# Shaping a nanobody against a phage tape measure protein

The target is a phage tail length tape measure family protein from Salmonella enterica, possibly a single domain of it. The site is mostly helical, with a short loop at one edge.

Target sequence: HVLSLSYAGKTTGQLNAMAKSLAGNGVTQHDAAGVLAQVVGSGAFTGQAVAMVSRTAARMQENVGQSVDETIRQFKRLRDDPVNAAKELD

Starting nanobody: QVQLQESGGGLVQAGGSLRLSCAASGTIFNIYSTGWYRQAPGKERELVASIFVDGSTKYADSVKGRFTISRDNAKNTVYLQMNSLKPEDTAVYYCAVLYVTVTRGLSVSEYWGQGTQVTVSS

In silico complex, binder last:
């Protein structure tokens, strides 16, 4: 899986490097690339936020089966209403 | 663990400027956002401005166009430049970070600074 689009201000090379860096701890590079594609495709995050959200989403999916969409929603809520969102997650 | 050191508060005349600083130390790689909040006597604490890990920013309507949040990654310091200050900006200003980790599930911690007084006189 090679991401050919320049989403979130990143080149294809940067996106492939991100997928490689996300792999590990039971997450293959193929699965990490899928998570990254979903996070990038959401259009909700740029820059290092894409990396953080994708890493979190991959681990949440592996650890507890949480969907990538739900992780995206959690981070969007933390952006929009940080005080209440942080309390809800606690 | 993150420690926050705030500075830059004080007394200033209306129309003046101040720059607040929030230096972060410790395990900073998990910081999702840094925000400035303020609390005036008898009022609830309110968000003033936030800067996110991707550099995007968010401002309260009451400070838009007058305040600017920025980050110096080399110093791990977030700044709040406050221009065109008004008496209603008088408050204790707090720096806070949202710190995100994954243990079994998603964990978000808030780390707060001690607060710095900003007083704007007429």

Residues are numbered sequentially along each chain, not by an antibody scheme. Of the binder's three recognition loops, CDR1 meets target Met52, Phe75, Leu78 and Arg79. CDR2 touches target Thr46, Gln48, Ala49 and Arg79, while CDR3 covers helical surface from target Thr56 to Leu89.

All structures here are computer models, and all binding effects are predicted from them rather than measured. Each variant makes one change to the baseline, the best binder so far.

## 1. V53I in CDR2

Would you expect V53I to loosen this binder's hold on the target? No, it is predicted to tighten it. Binder Val53 rests against target Gln48 and Ala49. Isoleucine, one carbon larger, keeps both contacts and also reaches target Met52, which may add a little hydrophobic packing in this setting. V53I joins the baseline.

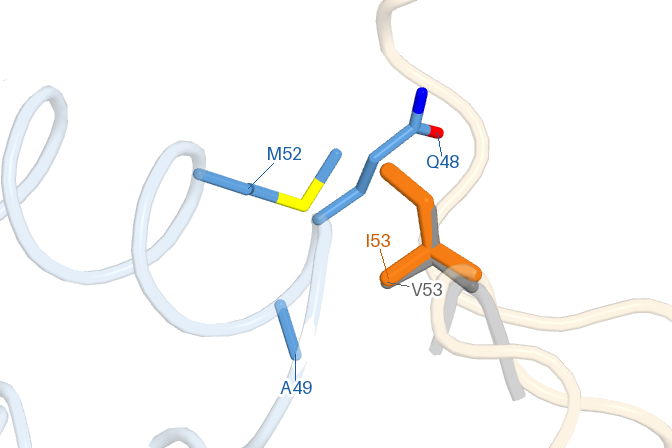
V53I beside target Gln48, Ala49 and Met52, with the old side chain gray, the new one orange and target residues blue. Each close-up shows one of several predicted models, with close polar atoms joined by dashes; a bond that most other predictions lack is treated as absent in the text.

## 2. F52K in CDR2

Would F52K help or hurt the interaction? It is predicted to hurt badly. Binder Phe52 lies against target Arg79, whereas the lysine variant cannot be placed reliably on the target. Losing the ring and bringing two positive charges together are plausible causes. Phe52 stays.

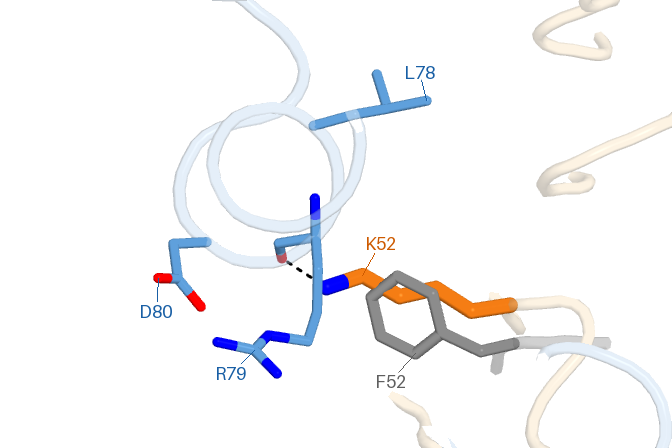
F52K with target Leu78, Arg79 and Asp80.

## 3. Y32M in CDR1

How does Y32M alter the way the binder recognises the target? Predicted recognition worsens sharply. Binder Tyr32 touches target Met52, Phe75, Leu78 and Arg79, and hydrogen-bonds to the Phe75 backbone. Methionine keeps the hydrophobic partners but loses Arg79 and the bond, suggesting that greasy bulk alone is insufficient. Binder Lys58 also trades its bond to the target Arg79 backbone for contact with Asp80. Tyr32 stays.

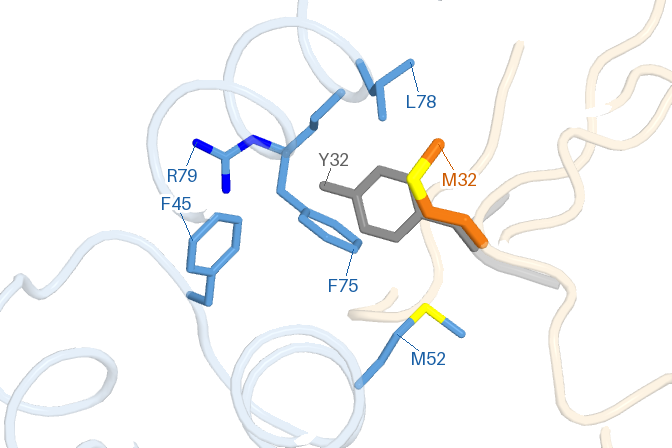
Y32M among target Phe45, Met52, Phe75, Leu78 and Arg79.

## 4. F52Y in CDR2

Is the F52Y variant worth pursuing? No, it is expected to bind worse. Tyrosine preserves the packing against target Arg79 and adds a hydrogen bond to its backbone, so the contacts do not explain the decline. Stripping water from the hydroxyl may cost more than the bond returns. The baseline stands.

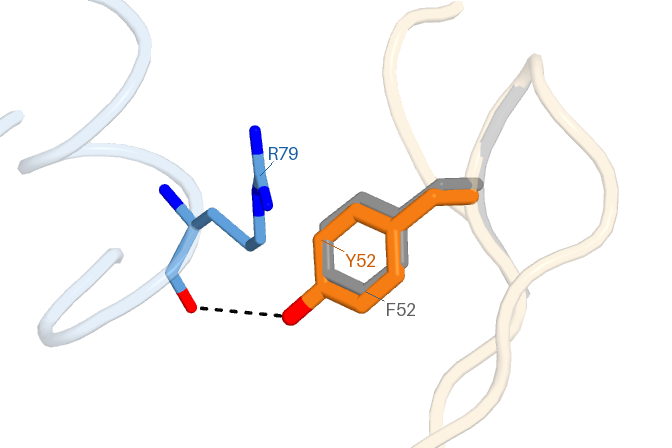
F52Y next to target Arg79.

## 5. I53M in CDR2

Does the I53M variant bind more tightly than the baseline? No, predicted binding is weaker. Methionine touches target Gln48, Ala49 and Met52 just as isoleucine does, though binder Lys58 loses its bond to the target Arg79 backbone. A flexible chain may fit here less well than a compact, branched one. Ile53 stays.

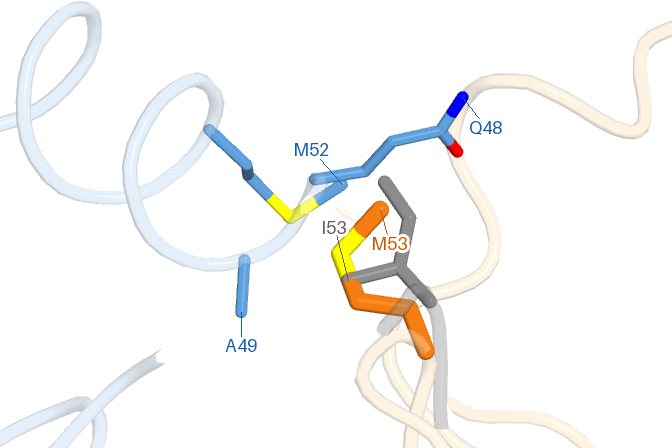
I53M with target Gln48, Ala49 and Met52.

## 6. I53S in CDR2

Would you expect I53S to loosen the hold? Yes, the modelled hold loosens greatly. No dependable bound arrangement emerges, but small, polar serine probably cannot replace isoleucine's packing against target Gln48, Ala49 and Met52. The change is dropped.

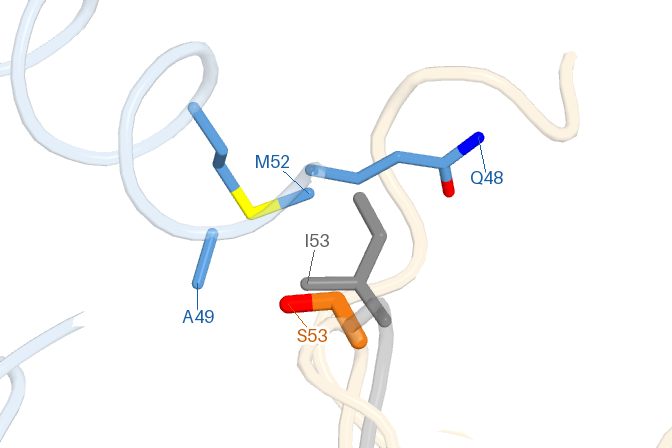
I53S beside target Gln48, Ala49 and Met52.

## 7. F52A in CDR2

Would F52A help or hurt? In the prediction, it hurts severely. Alanine only grazes target Arg79, and hydrogen bonds disappear from binder Asp54 to target Thr46 and from binder Lys58 to the target Arg79 backbone. The Phe52 ring, which is retained, may help position its whole loop.

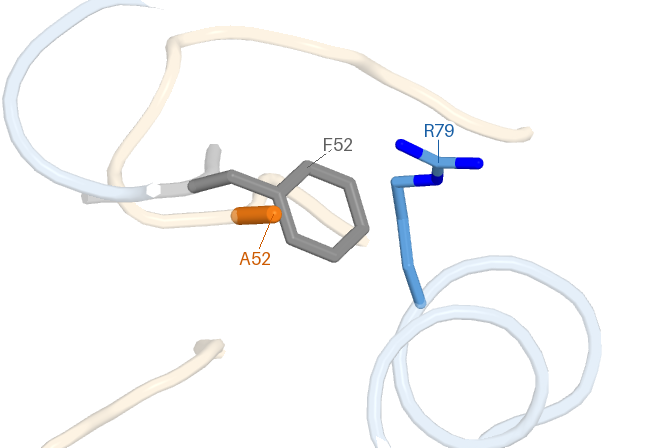
F52A with target Arg79.

## 8. F52Q in CDR2

How does F52Q alter recognition? Computed recognition becomes far worse, and the model gives no trustworthy placement. Glutamine is uncharged and larger than alanine, but apparently cannot replace a broad aromatic face against target Arg79. Phe52 stays.

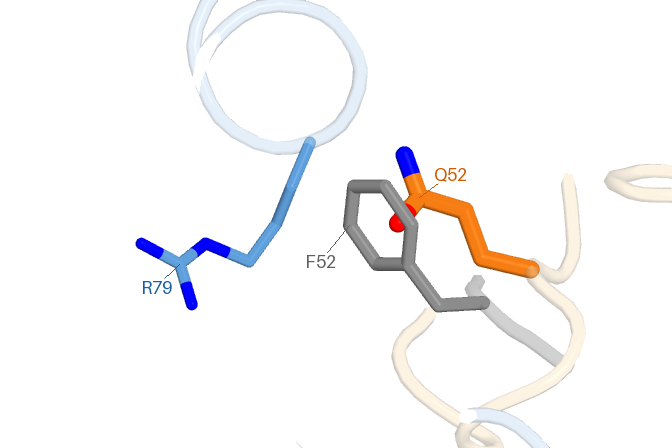
F52Q beside target Arg79.

## 9. L106V in CDR3

Is L106V worth pursuing for binding? No, it is predicted to bind much worse. Binder Leu106 spans target Met60, Gln74 and Leu89, whereas valine reaches only Met60. Binder Val102 also loses target Arg59. Both leucine and valine are hydrophobic, so reach seems to matter. Leu106 stays.

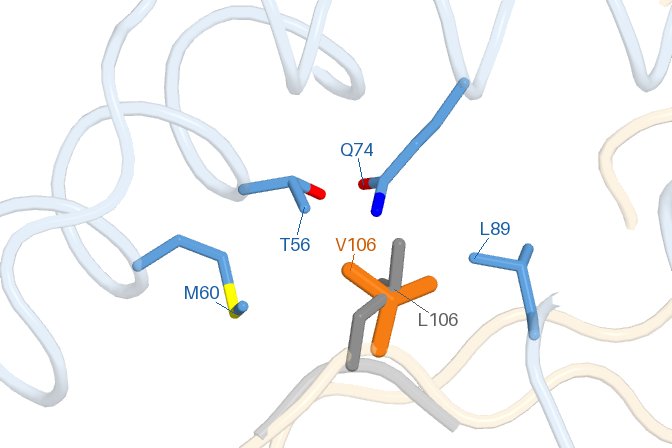
L106V among target Thr56, Met60, Gln74 and Leu89.

## 10. Y99T in CDR3

Does the Y99T variant bind more tightly than the baseline? Yes, it is predicted to. Neither side chain makes lasting contact with the target, but binder Glu110 and framework Trp112 now settle against target Val83. The effect is probably indirect, perhaps because the smaller, branched threonine alters how CDR3 sits. Y99T joins V53I in the baseline.

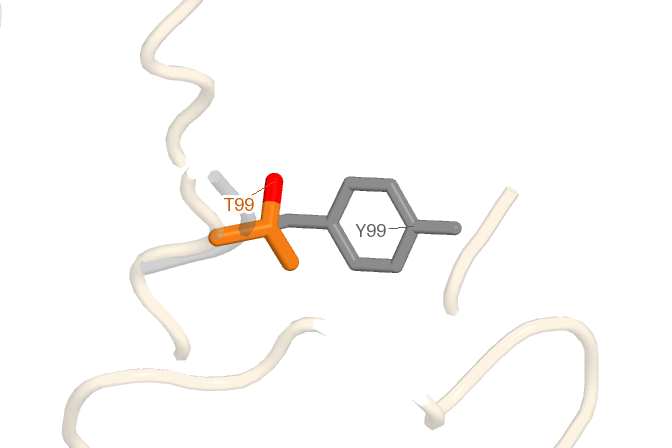
Y99T, with no target residue near enough to draw.

## 11. V100M in CDR3

Would you expect V100M to loosen the hold? Yes, the computed hold loosens. Binder Val100 touches target Phe75, and methionine adds Met52 and Leu78. However, binder Leu98 loses target Leu78, binder Val102 loses target Met60, and binder Lys58 loses its bond to target Arg79. The longer chain may gain contacts by displacing its neighbours. Val100 stays.

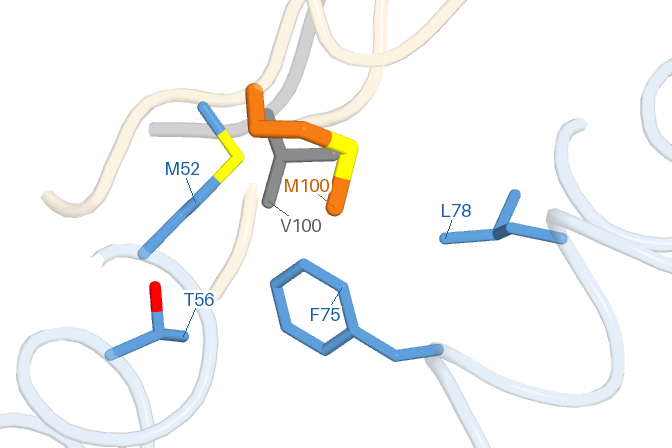
V100M with target Met52, Thr56, Phe75 and Leu78.

## 12. Y32N in CDR1

Would Y32N help or hurt the interaction? It is expected to hurt greatly. Asparagine retains only target Met52, giving up Phe75, Leu78, Arg79 and the backbone bond. Binder Phe52 picks up target Phe45 and Ala49, while binder Lys58 loses bonds to the target backbone. A short polar group seems unable to fill tyrosine's place, and the baseline stands.

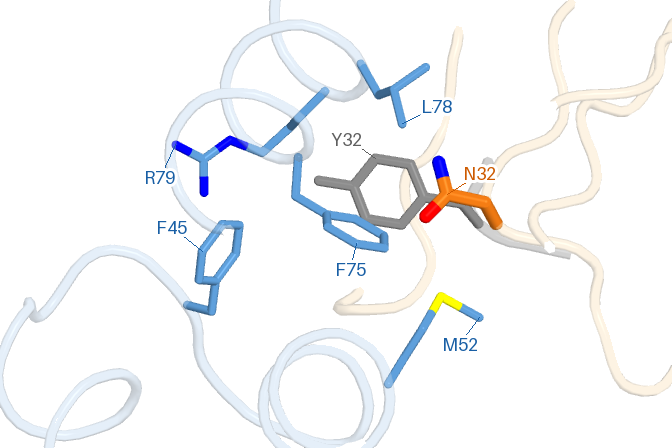
Y32N among target Phe45, Met52, Phe75, Leu78 and Arg79.

## 13. F52E in CDR2

How does F52E affect recognition of the target? It worsens drastically in the model. Glutamate still touches target Arg79, but no salt bridge appears despite the opposite charges. Hydrogen bonds from binder Asp54 to target Thr46 and from the binder Arg104 backbone to target Asn63 are lost. Shape appears to outweigh charge here, and Phe52 stays.

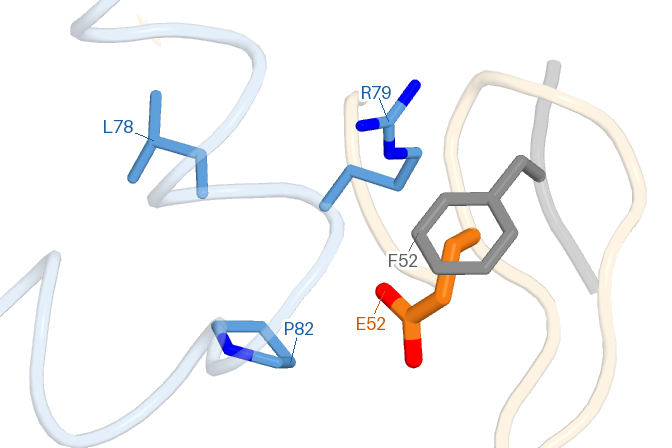
F52E with target Leu78, Arg79 and Pro82.

## 14. I31V in CDR1

Is I31V worth pursuing? Not for binding, which is predicted to stay about the same. Either side chain merely brushes target Met52. Binder Lys58 loses its bond to the target Arg79 backbone, suggesting that this bond alone is not decisive. Ile31 stays.

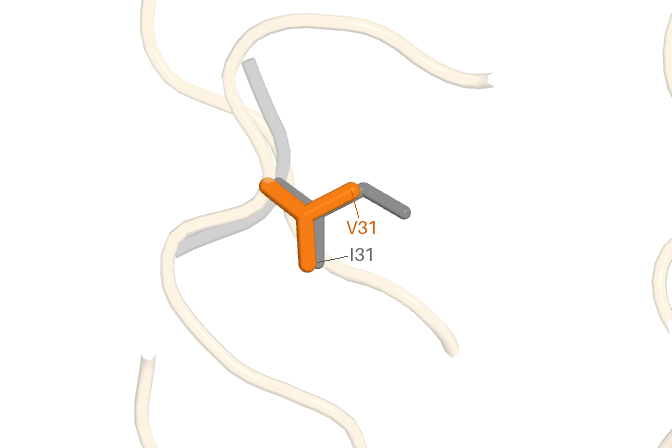
I31V, with no target residue close enough to show.

## 15. E110L in CDR3

Does the E110L variant bind more tightly than the baseline? Yes, modelled binding is tighter. Binder Glu110 touches target Val83 and Ala86, while leucine touches only Val83. The likely gain is chemical, since a nonpolar patch suits leucine better than a carboxylate that prefers water. E110L is carried forward.

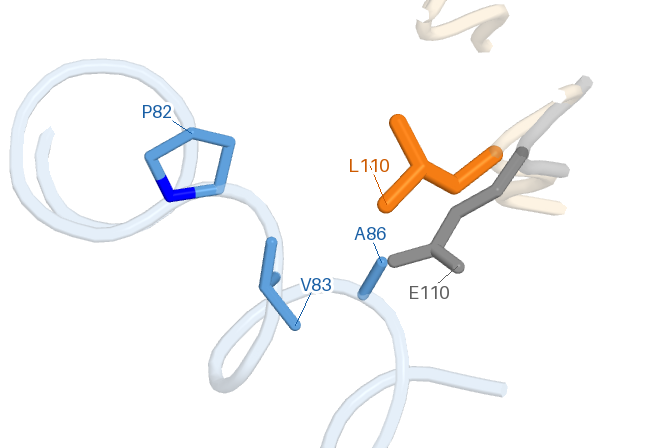
E110L beside target Pro82, Val83 and Ala86.

## 16. D54R in CDR2

Would you expect D54R to loosen the hold? Yes, it is predicted to loosen it severely. Binder Asp54 hydrogen-bonds to target Thr46 and nestles against Gly47 and Ala49. With arginine, the binder's placement becomes uncertain. A long, positive side chain probably cannot substitute for a short hydrogen-bond acceptor. Asp54 stays.

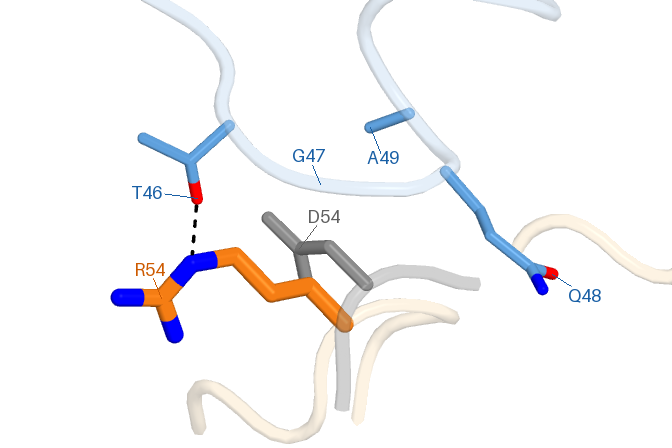
D54R with target Thr46, Gly47, Gln48 and Ala49.

## 17. L98I in CDR3

Would L98I help or hurt? Neither, really, according to the prediction. Both isomers cover target Leu78 and Pro82. Binder Leu106 gains contact with target Leu89, and binder Leu110 with target Ala86, without evident benefit. The baseline keeps Leu98.

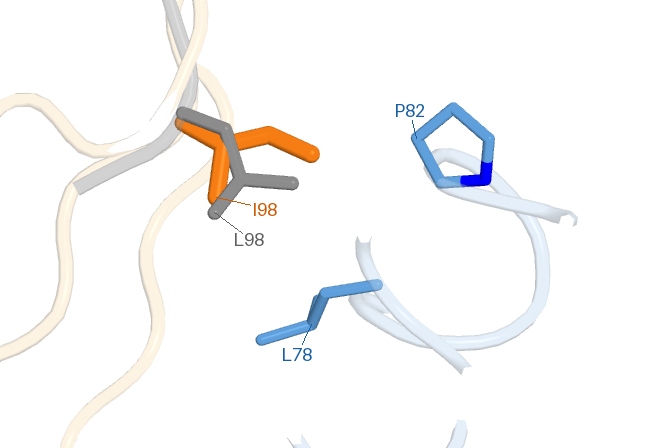
L98I beside target Leu78 and Pro82.

## 18. N30D in CDR1

How does N30D alter recognition? Predicted recognition is essentially unchanged. Both residues only skim target Met52, so the new charge probably remains in water. Binder Leu106 picks up target Leu89, again with no clear effect. Asn30 stays.

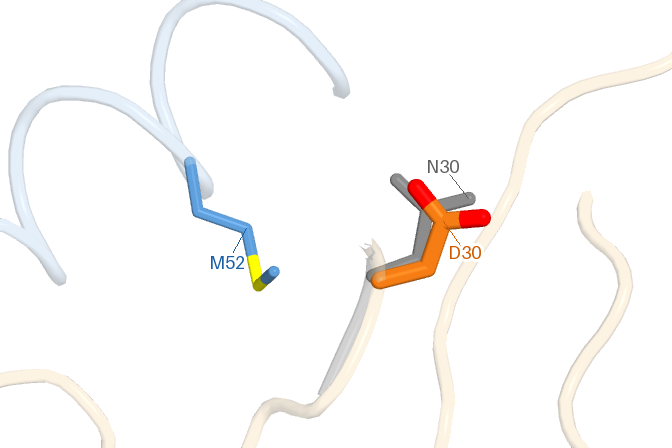
N30D near target Met52.

## 19. I53V in CDR2

Is I53V worth pursuing? Not for binding, which is computed to be about the same. Restoring valine keeps target Gln48 and Ala49 but gives up Met52. That contact therefore seems dispensable here, and isoleucine's earlier advantage may depend on the rest of the binder. Ile53 stays.

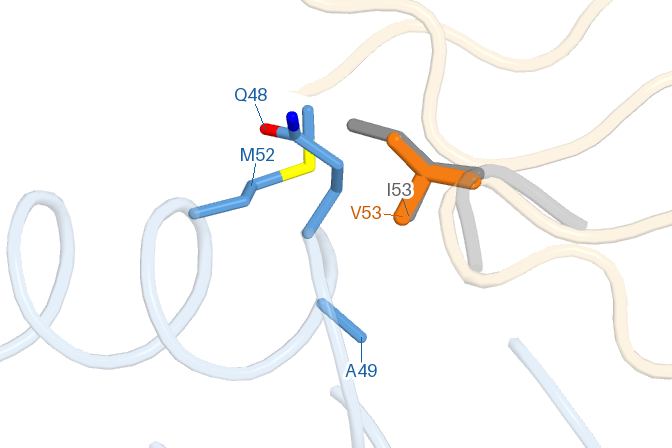
I53V with target Gln48, Ala49 and Met52.

## The resulting design

The best design carries V53I, Y99T and E110L. It is predicted to bind far better than the starting nanobody, through a confidently modelled interface.

Final sequence: QVQLQESGGGLVQAGGSLRLSCAASGTIFNIYSTGWYRQAPGKERELVASIFIDGSTKYADSVKGRFTISRDNAKNTVYLQMNSLKPEDTAVYYCAVLTVTVTRGLSVSLYWGQGTQVTVSS

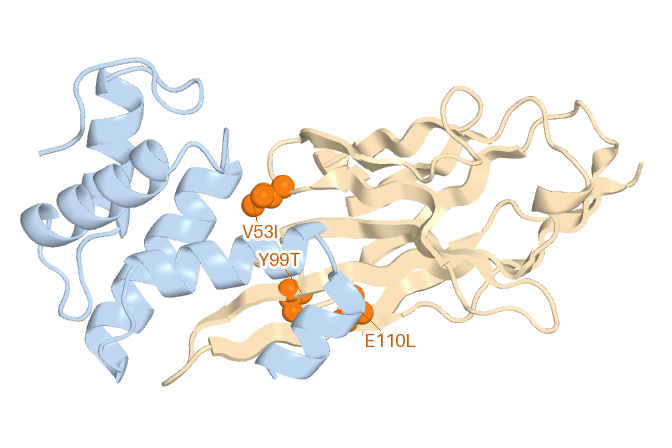
The final complex, with the target pale blue, the binder pale orange and side chains that differ from the start as orange spheres.

## What this target wants from a binder

The predictions favor two aromatic anchors on the binder: Tyr32, which packs around target Phe75 and bonds to its backbone, and Phe52, which lies against target Arg79. Next to Phe52, they favor a compact, branched isoleucine or valine at binder position 53, and Asp54 bonding to target Thr46.

In CDR3, they favor hydrophobic side chains of matched size: leucine or isoleucine at 98, valine at 100, and leucine at 106 and at 110, the last facing target Val83. Binder Thr99 appears to help indirectly, while peripheral positions 30 and 31 tolerate the conservative changes tried.

The predictions argue against replacing either anchor, even with tyrosine at 52, and against serine at 53, methionine at 53 or 100, arginine at 54 and a shorter chain at 106. Added contacts alone do not ensure better predicted binding, because a side chain must also suit the surface it meets and leave its neighbours well placed.